Client: The target is a bacterial SRPBCC family protein, with this sequence: MPTYKFQISVPGPLEQVYEHVTGFTDGGLANLKSLEGKHGELVEQEGETYVFKGASEDDPTWRCEYEHPRRRVMRAHESKWADRIDLFESADDSTLWTVEWQPKATGIQAYTQWLGYHIRGKTHLYAEVILPVITHFRDRTTTRHRTMSRRNRRRRQ

The starting minibinder is: MNYLDQFSEDELREMLRKAKEVERNPIQYVPIDGINIRVIGDKRAAKIFIKLLIEALERKDRARQ

Backbone model:
């Protein structure tokens, strides 16, 4: 089956990047609002599997599994959608974030779905999903360094 | 009825152009705000889809005949 994959280096530590992207923390449902912001309303939990309604009317019902802080699987309930796998790896002071889309359709339709991510994903998915994550950690890193440097300078003086 | 026959000739040609880009350059870097995103295309899938798209375009050409 055809797959679509992208990778980026996010300037942030593994655990923080995972939690920002997925909304899932080491405490499970402790941050339910963040999880529902990413996936839609939680409608069921079956052991370690979480079922979300979908963030918008056009989204599928997601069946999600989390391996904090390294992996998230989002399985679309409907066969016309794609499954998503997020992987996170620590790389020095950054996190390598890999996203893979796996069309659930069979036959020729899978190829049109796969190519659709190449055509449509470049302007919307990257700009609306990836860029906010990168910007968040760039701004946070820059602000933290400046704030800590100023605070350290004042404290010594 | 073949699934691709529902698309217009223009849509099929655009899909063909994009699929050929993936076959030619399966690993692409897309710059967004100074950060390169590594996009990893499925070269084997592109080859298969190119064949299917060419066959669909040939069917439309015969139908215009």
């Amino acid at each position: 089956m055809p797959t679509y994959k992208f990778q980026i280096s996010v300037p942030g530590p593994l655990e923080q990047v995972y939690e920002h992207v997925t909304g899932f923390t080491d405490g499970g449902l402790a941050n339910l609002k963040s999880l529902e912001g990413k996936h839609g309303e939680l409608v069921e939990q079956e052991g370690e599997t979480y079922v979300f309604k979908g963030a918008s009317e056009d989204d599928p019902t997601w069946r999600c599994e989390y391996e904090h802080p390294r992996r998230r699987v989002m399985r679309a309930h409907e066969s016309k959608w794609a499954d998503r796998i997020d992987l996170f790896e620590s790389a020095d002071d950054s996190t390598l974030w890999t996203v893979e889309w796996q069309p659930k359709a069979t036959g020729i339709q899978a190829y049109t779905q796969w190519l659709g991510y190449h055509i449509r994903g470049k302007t919307h998915l990257y700009a609306e999903v990836i860029l906010p994550v990168i910007t968040h950690f760039r701004d946070r890193t820059t602000t933290r360094h400046r704030t800590m440097s100023r605070r350290n300078r004042r404290r010594r003086q | 009825m073949n699934y691709l026959d529902q698309f217009s000739e223009d849509e099929l040609r655009e899909m063909l152009r994009k699929a050929k880009e993936v076959e030619r350059n399966p690993i692409q870097y897309v710059p967004i705000d100074g950060i390169n995103i590594r996009v990893i295309g499925d070269k084997r899938a592109a080859k298969i889809f190119i064949k299917l798209l060419i066959e669909a375009l040939e069917r439309k050409d015969r139908a215009r005949q």

Consultant: The structures and binding effects that follow, however plausible, are predictions rather than measurements.

Client: In the first round, how does the binder mutation Val39→Leu affect the thermodynamic favourability of binding?

Consultant: It is predicted to go down. Both side chains rest against the target's Tyr4 from the binder's second strand, and binder Ile35 now also reaches target Ile8. The contacts don't explain the decline, though the site may suit compact, strand-favouring valine better than a longer residue. The starting design stays.

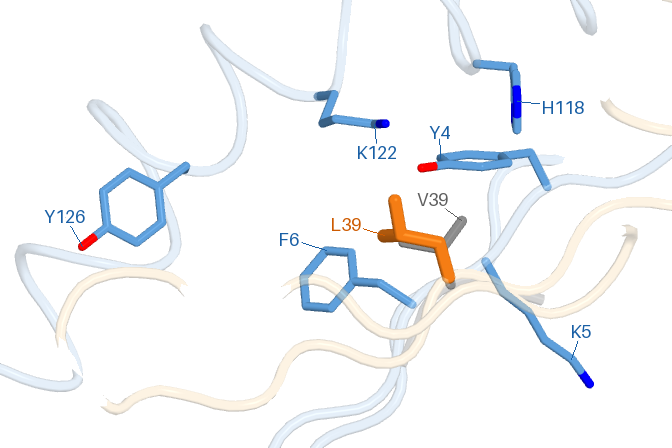
Val39→Leu, with the old side chain in gray, the new one in orange and target residues, including Tyr4, Phe6 and Lys122, in blue. Only one of the repeated predictions is pictured each time, with dashes for its possible hydrogen bonds; only those that persist from model to model count as bonds in the text.

Client: True or false: with Arg38→Trp, the binder no longer binds as well as the best design so far.

Consultant: True, it is predicted to bind far less well. This second-strand position keeps its backbone hydrogen bond and packing with target Gln7 but loses the side-chain hydrogen bond. Binder Asn36 gains a backbone bond to target Ser9, while binder Ile37 and Ile40 part from target Phe6 and Gln7, respectively. The bulky ring may unsettle the paired strands.

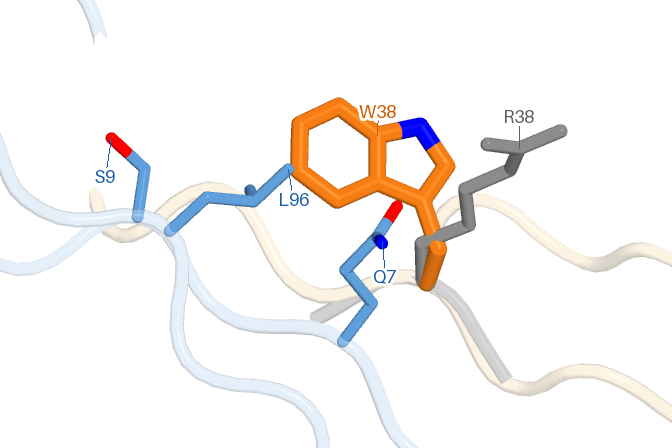
Arg38→Trp with the target's Gln7, Ser9 and Leu96.

Client: Evaluate the effect of Ile37→Leu on affinity for the target.

Consultant: Predicted affinity decreases. From the second strand, isoleucine fits among the target's Phe6, Ile8, Tyr126 and Ile130. Leucine loses Tyr126, although binder Ile35 picks up target Ile8. The two side chains are the same size, so where they branch probably matters in this hydrophobic pocket.

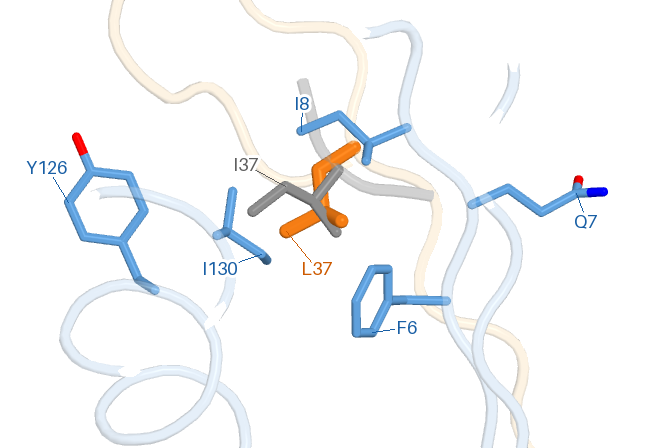
Ile37→Leu among the target's Phe6, Ile8, Tyr126 and Ile130.

Client: Tell me plainly whether Ala46→Ser helps or harms binding.

Consultant: It harms predicted binding badly. Alanine, in the binder's second helix, only grazes target Trp114, and so does serine, so the contacts offer no explanation. Serine favours helices less, and its hydroxyl may be costly in a cramped, nonpolar spot.

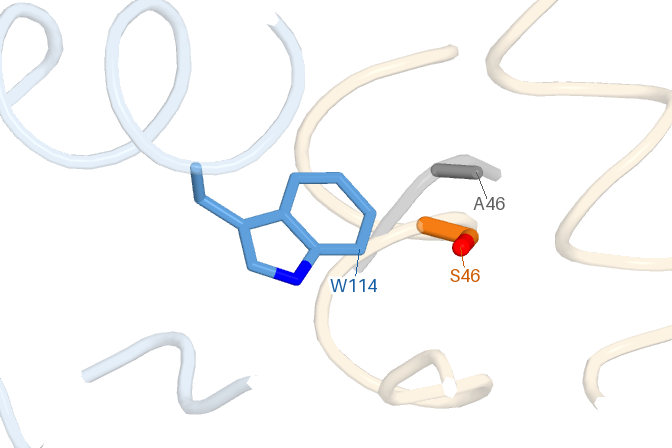
Ala46→Ser beside the target's Trp114.

Client: With Arg38→Lys, is binding tightened or loosened?

Consultant: Tightened, by the look of the prediction. Lysine keeps the backbone pairing and packing with target Gln7, but arginine's side-chain hydrogen bond goes, as does binder Ile40's contact with that glutamine. Tryptophan shares both losses, so they are unlikely to explain its result alone. A slim, flexible, charged side chain may suit this position, though no new contact accounts for the gain. Lys38 is carried forward.

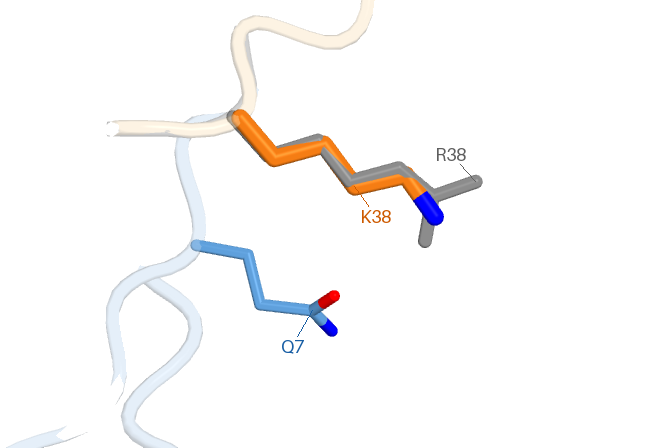
Arg38→Lys next to the target's Gln7.

Client: How is the favourability of binding affected by adding Val22→Ile?

Consultant: It goes up in the prediction. This first-helix residue lies against target Trp114 and His118 either way, but now binder Lys18 also meets His118 and binder Phe49 meets Trp114. The extra carbon seems to make for a snugger fit along the target's helix. The best design so far becomes Arg38→Lys + Val22→Ile.

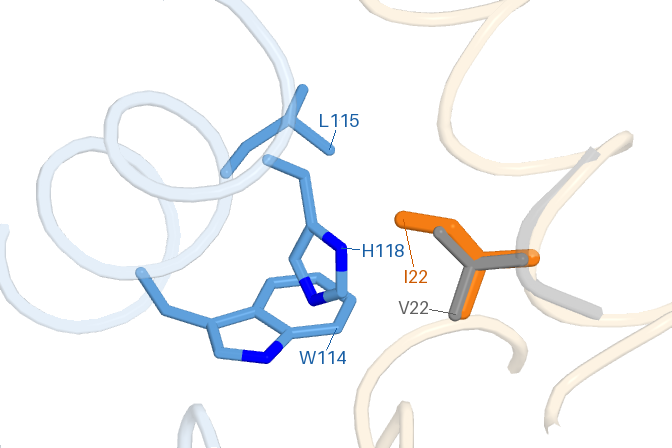
Val22→Ile with the target's Trp114, Leu115 and His118.

Client: True or false: Ala45→His leaves binding weaker than in the best design so far.

Consultant: True, the modelled binding is much weaker. Alanine, in the second helix, nestles against target Pro2, Tyr111 and Trp114. Histidine reaches target Met1 and hydrogen-bonds to its backbone, but gives up Trp114. Binder Asp42 and Phe49 lose that tryptophan too, and Asp42 loses a hydrogen bond to the backbone of target Thr3. The larger residue probably wedges the surfaces apart.

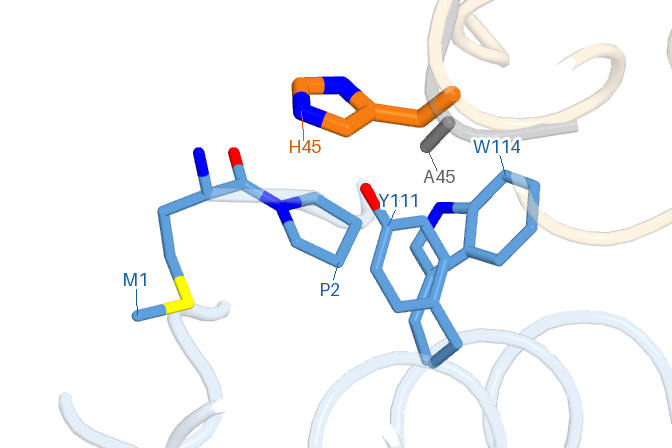
Ala45→His with the target's Met1, Pro2, Tyr111 and Trp114.

Client: Evaluate what Ala46→Ile does to affinity.

Consultant: Computed affinity falls sharply. Isoleucine makes fuller contact with target Trp114 than alanine does, but binder Ala45 loses that ring, and binder Lys18 separates from target Leu115 and His118. With polar serine and hydrophobic isoleucine both faring so poorly, the likely lesson is that position 46 has little room for more than a methyl group.

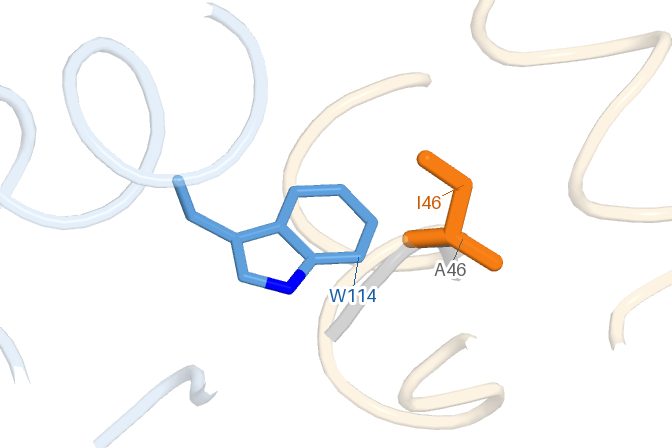
Ala46→Ile beside the target's Trp114.

Client: Plainly, does Phe49→Tyr help or harm?

Consultant: It is predicted to harm binding greatly. Phenylalanine, in the second helix, touches target Tyr111, Thr112, Trp114 and Leu115. Tyrosine adds a hydrogen bond to Thr112 but loses Trp114, and binder Leu52 comes away from target Ile108. Accommodating a hydroxyl on a rigid ring may cost more in this largely nonpolar patch than the bond repays.

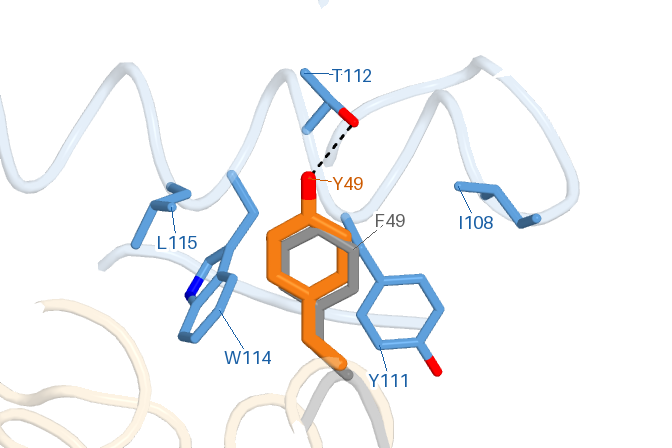
Phe49→Tyr facing the target's Ile108, Tyr111, Thr112, Trp114 and Leu115.

Client: Does Phe49→Met tighten or loosen binding?

Consultant: It tightens it, as modelled. Of phenylalanine's target partners, methionine retains only Tyr111. Binder Ala19 now meets target Leu115, while binder Asp42 loses its bond to the backbone of target Thr3. These contacts don't readily explain the gain, but a flexible, nonpolar chain may let the helices settle better than either ring does. Met49 joins Lys38 and Ile22 in the best design so far.

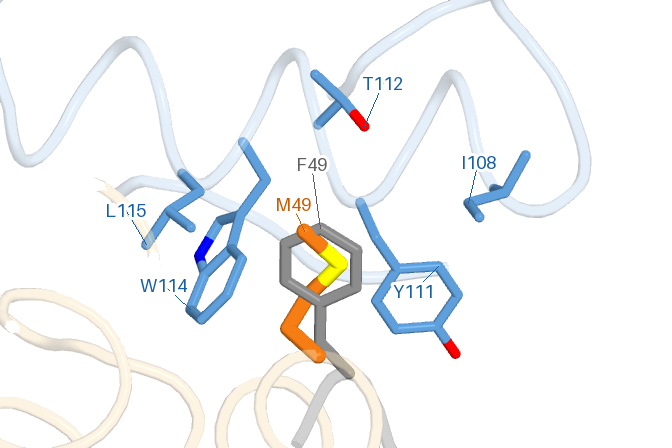
Phe49→Met facing the target's Ile108, Tyr111, Thr112, Trp114 and Leu115.

Client: What happens to the thermodynamic favourability of binding with Leu52→Asn?

Consultant: It is essentially unaffected in the prediction. Either residue touches target Ile108 from the second helix. Binder Met49 gains contact with Ile108 as well, while binder Asp33 loses its backbone hydrogen bond to target Arg138. These shifts may offset each other. Leu52 stays.

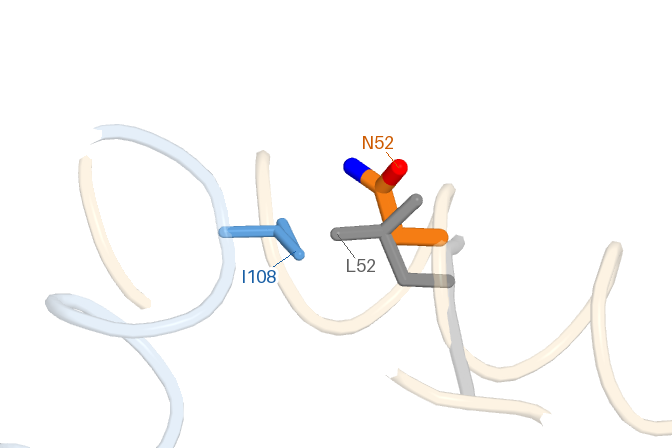
Leu52→Asn near the target's Ile108.

Client: True or false: with Ile32→Val, the binder falls behind the best design so far.

Consultant: False; it is expected to bind about as well. Isoleucine, on the first strand, leans on target Tyr126, whereas the shorter valine makes no lasting contact with the target. That interaction appears dispensable, but with nothing gained, Ile32 is kept.

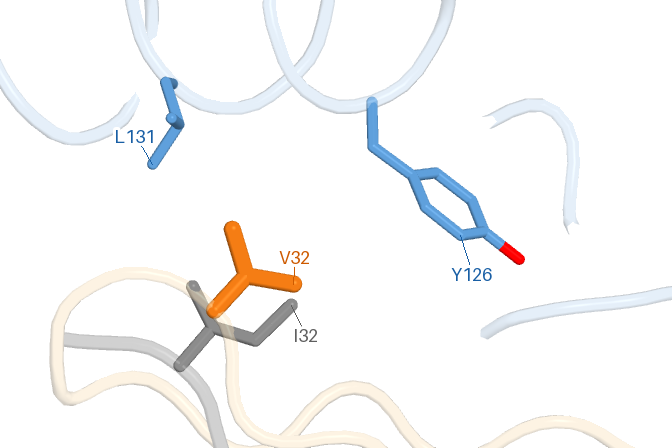
Ile32→Val with the target's Tyr126 and Leu131.

Client: Evaluate the effect of Ala19→Trp on affinity.

Consultant: Predicted affinity drops steeply. Alanine, in the first helix, sits against target Leu115. With tryptophan, the binder cannot be placed reliably on the target, so there are no new contacts to interpret. Presumably the large ring cannot fit where the helices meet.

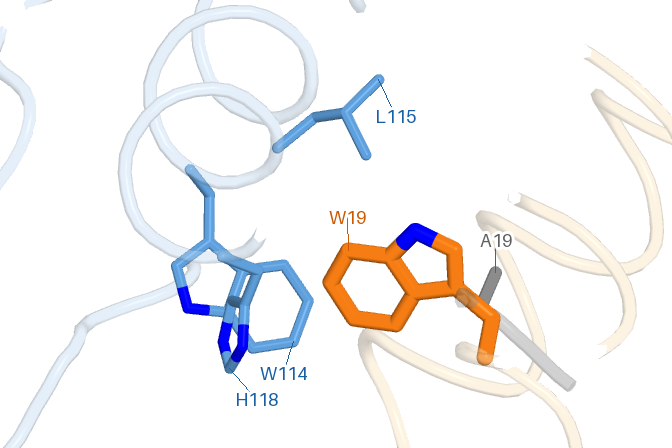
Ala19→Trp with the target's Trp114, Leu115 and His118.

Client: Tell me plainly whether Ile48→Lys helps or harms.

Consultant: Neither, really, according to the prediction. Both residues lie against target Tyr111 from the second helix. Lysine's hydrocarbon stem can probably stand in for isoleucine while its charged tip stays in water. The design keeps Ile48.

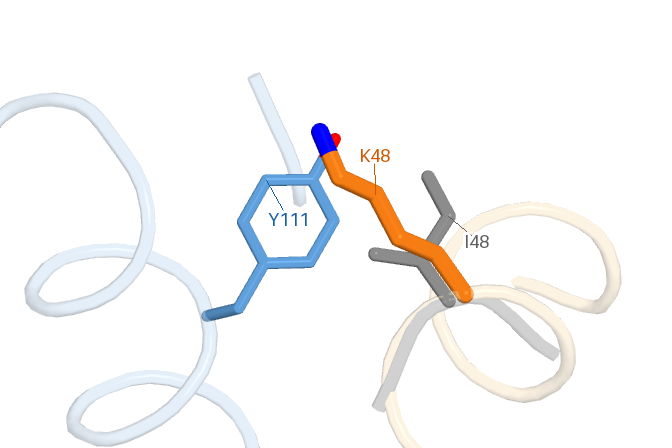
Ile48→Lys alongside the target's Tyr111.

Client: With Lys18→Ser, is binding tightened or loosened?

Consultant: Loosened, going by the prediction. From the first helix, lysine stretches across target Leu115, His118 and Ile119, whereas serine reaches only Ile119. Binder Met49 gains target Thr112 and Leu115, apparently without making up the difference. Lysine's length seems to provide useful packing surface, and it stays.

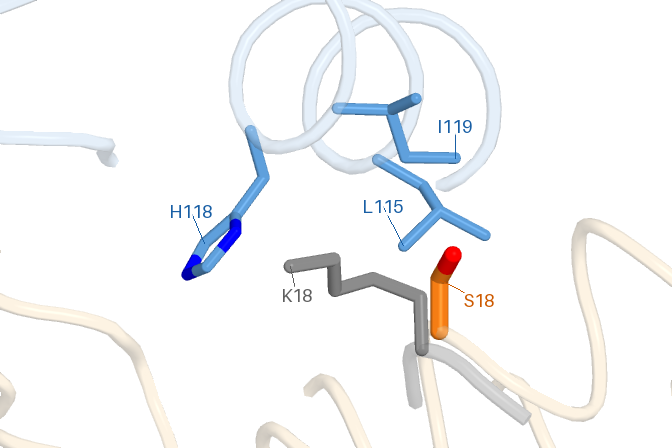
Lys18→Ser with the target's Leu115, His118 and Ile119.

Client: How does Asn36→Lys affect the favourability of binding?

Consultant: It is predicted to stay about level. Asparagine, on the second strand, only brushes target Gln7 and Ile8, and lysine brushes Gln7 alone. Neither side chain seems to contribute much, so Asn36 remains.

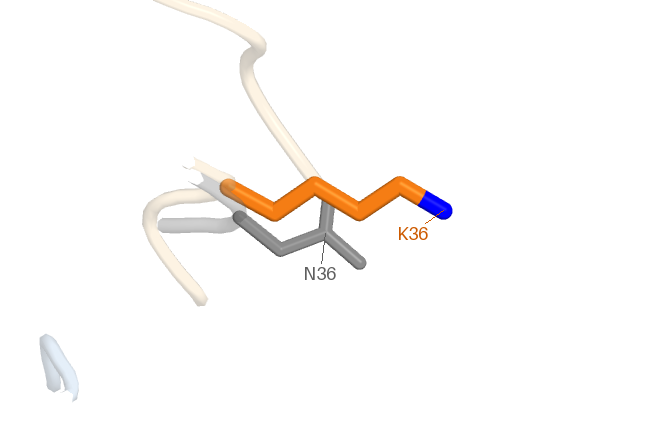
Asn36→Lys, with no target residue close enough to be drawn.

Client: True or false: with Lys47→Glu, the binder no longer matches the best design so far.

Consultant: False; its computed binding is about as good. Neither residue at this second-helix position keeps up any contact with the target, which probably explains why even reversing the charge matters so little. Lys47 is retained.

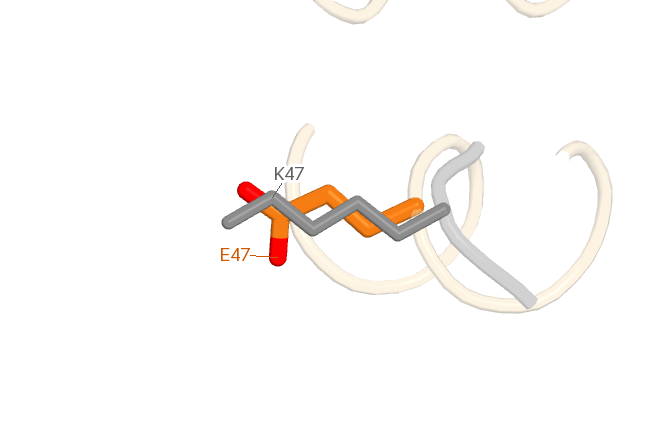
Lys47→Glu, with no target residue near enough to appear.

Client: Evaluate how Val39→Tyr changes affinity.

Consultant: Predicted affinity decreases greatly. Tyrosine keeps valine's contact with target Tyr4 and extends to target Phe6 and Lys122, while binder Met49 gains target Thr112 and Leu115. More contact need not mean a better fit. Taken with the leucine round, this suggests that extra bulk at position 39 strains the way the strand meets the target. Val39 stays.

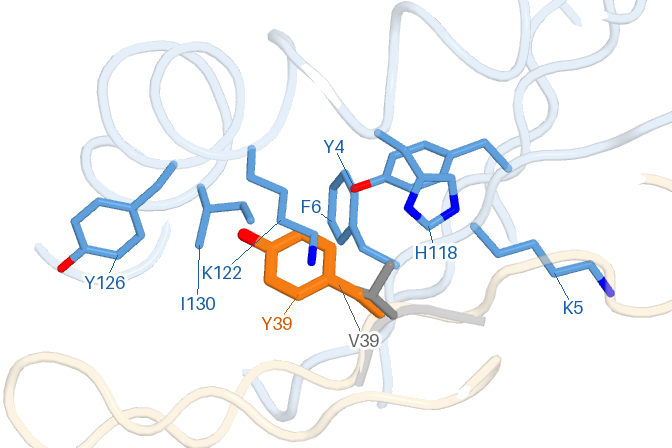
Val39→Tyr among target residues including Tyr4, Phe6, Lys122 and Tyr126.

Client: Which design comes out best overall?

Consultant: The one with Val22→Ile + Arg38→Lys + Phe49→Met. It is predicted to bind far better than the starting design, and its interface is modelled with confidence. Its sequence is: MNYLDQFSEDELREMLRKAKEIERNPIQYVPIDGINIKVIGDKRAAKIMIKLLIEALERKDRARQ

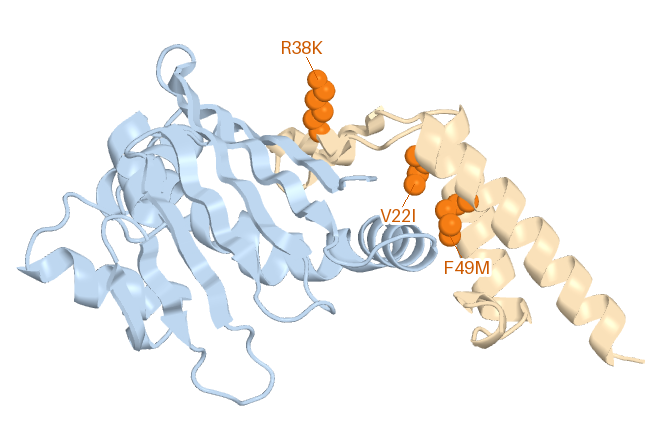
The whole final complex, with the target in pale blue, the binder in pale orange and the side chains of binder Ile22, Lys38 and Met49 as orange spheres.

Client: What does this target want from a binder?

Consultant: The predictions favour a binder that holds two adjoining surfaces. On one, the binder's second strand pairs with a target strand, with backbone hydrogen bonds from binder Lys38 and Ile40 to target Gln7 and Lys5. Here they prefer hydrophobic side chains that branch next to the backbone: isoleucine at 37, in the pocket of target Phe6, Ile8, Tyr126 and Ile130, and valine at 39, against target Tyr4. Between them, lysine does better than arginine and much better than tryptophan.

The other surface is the target helix from Ile108 to Ile119. Against it, the predictions favour a long side chain such as lysine at binder position 18, isoleucine at 22, flexible methionine at 49, and small alanines at 19, 45 and 46. Binder Tyr3, Leu4, Phe7 and Met15 also touch this helix, and binder Asp33 and Ile35 reach target Arg138, but no round tests their importance. Binder positions 32, 36, 47, 48 and 52 each tolerate the substitution tried.

The predictions argue against added bulk at binder positions 19, 39, 45 and 46, against serine at 18 or 46, and against tyrosine at 49. They favour preserving the close fit around target Trp114 and Leu115 over gaining a hydrogen bond at its expense.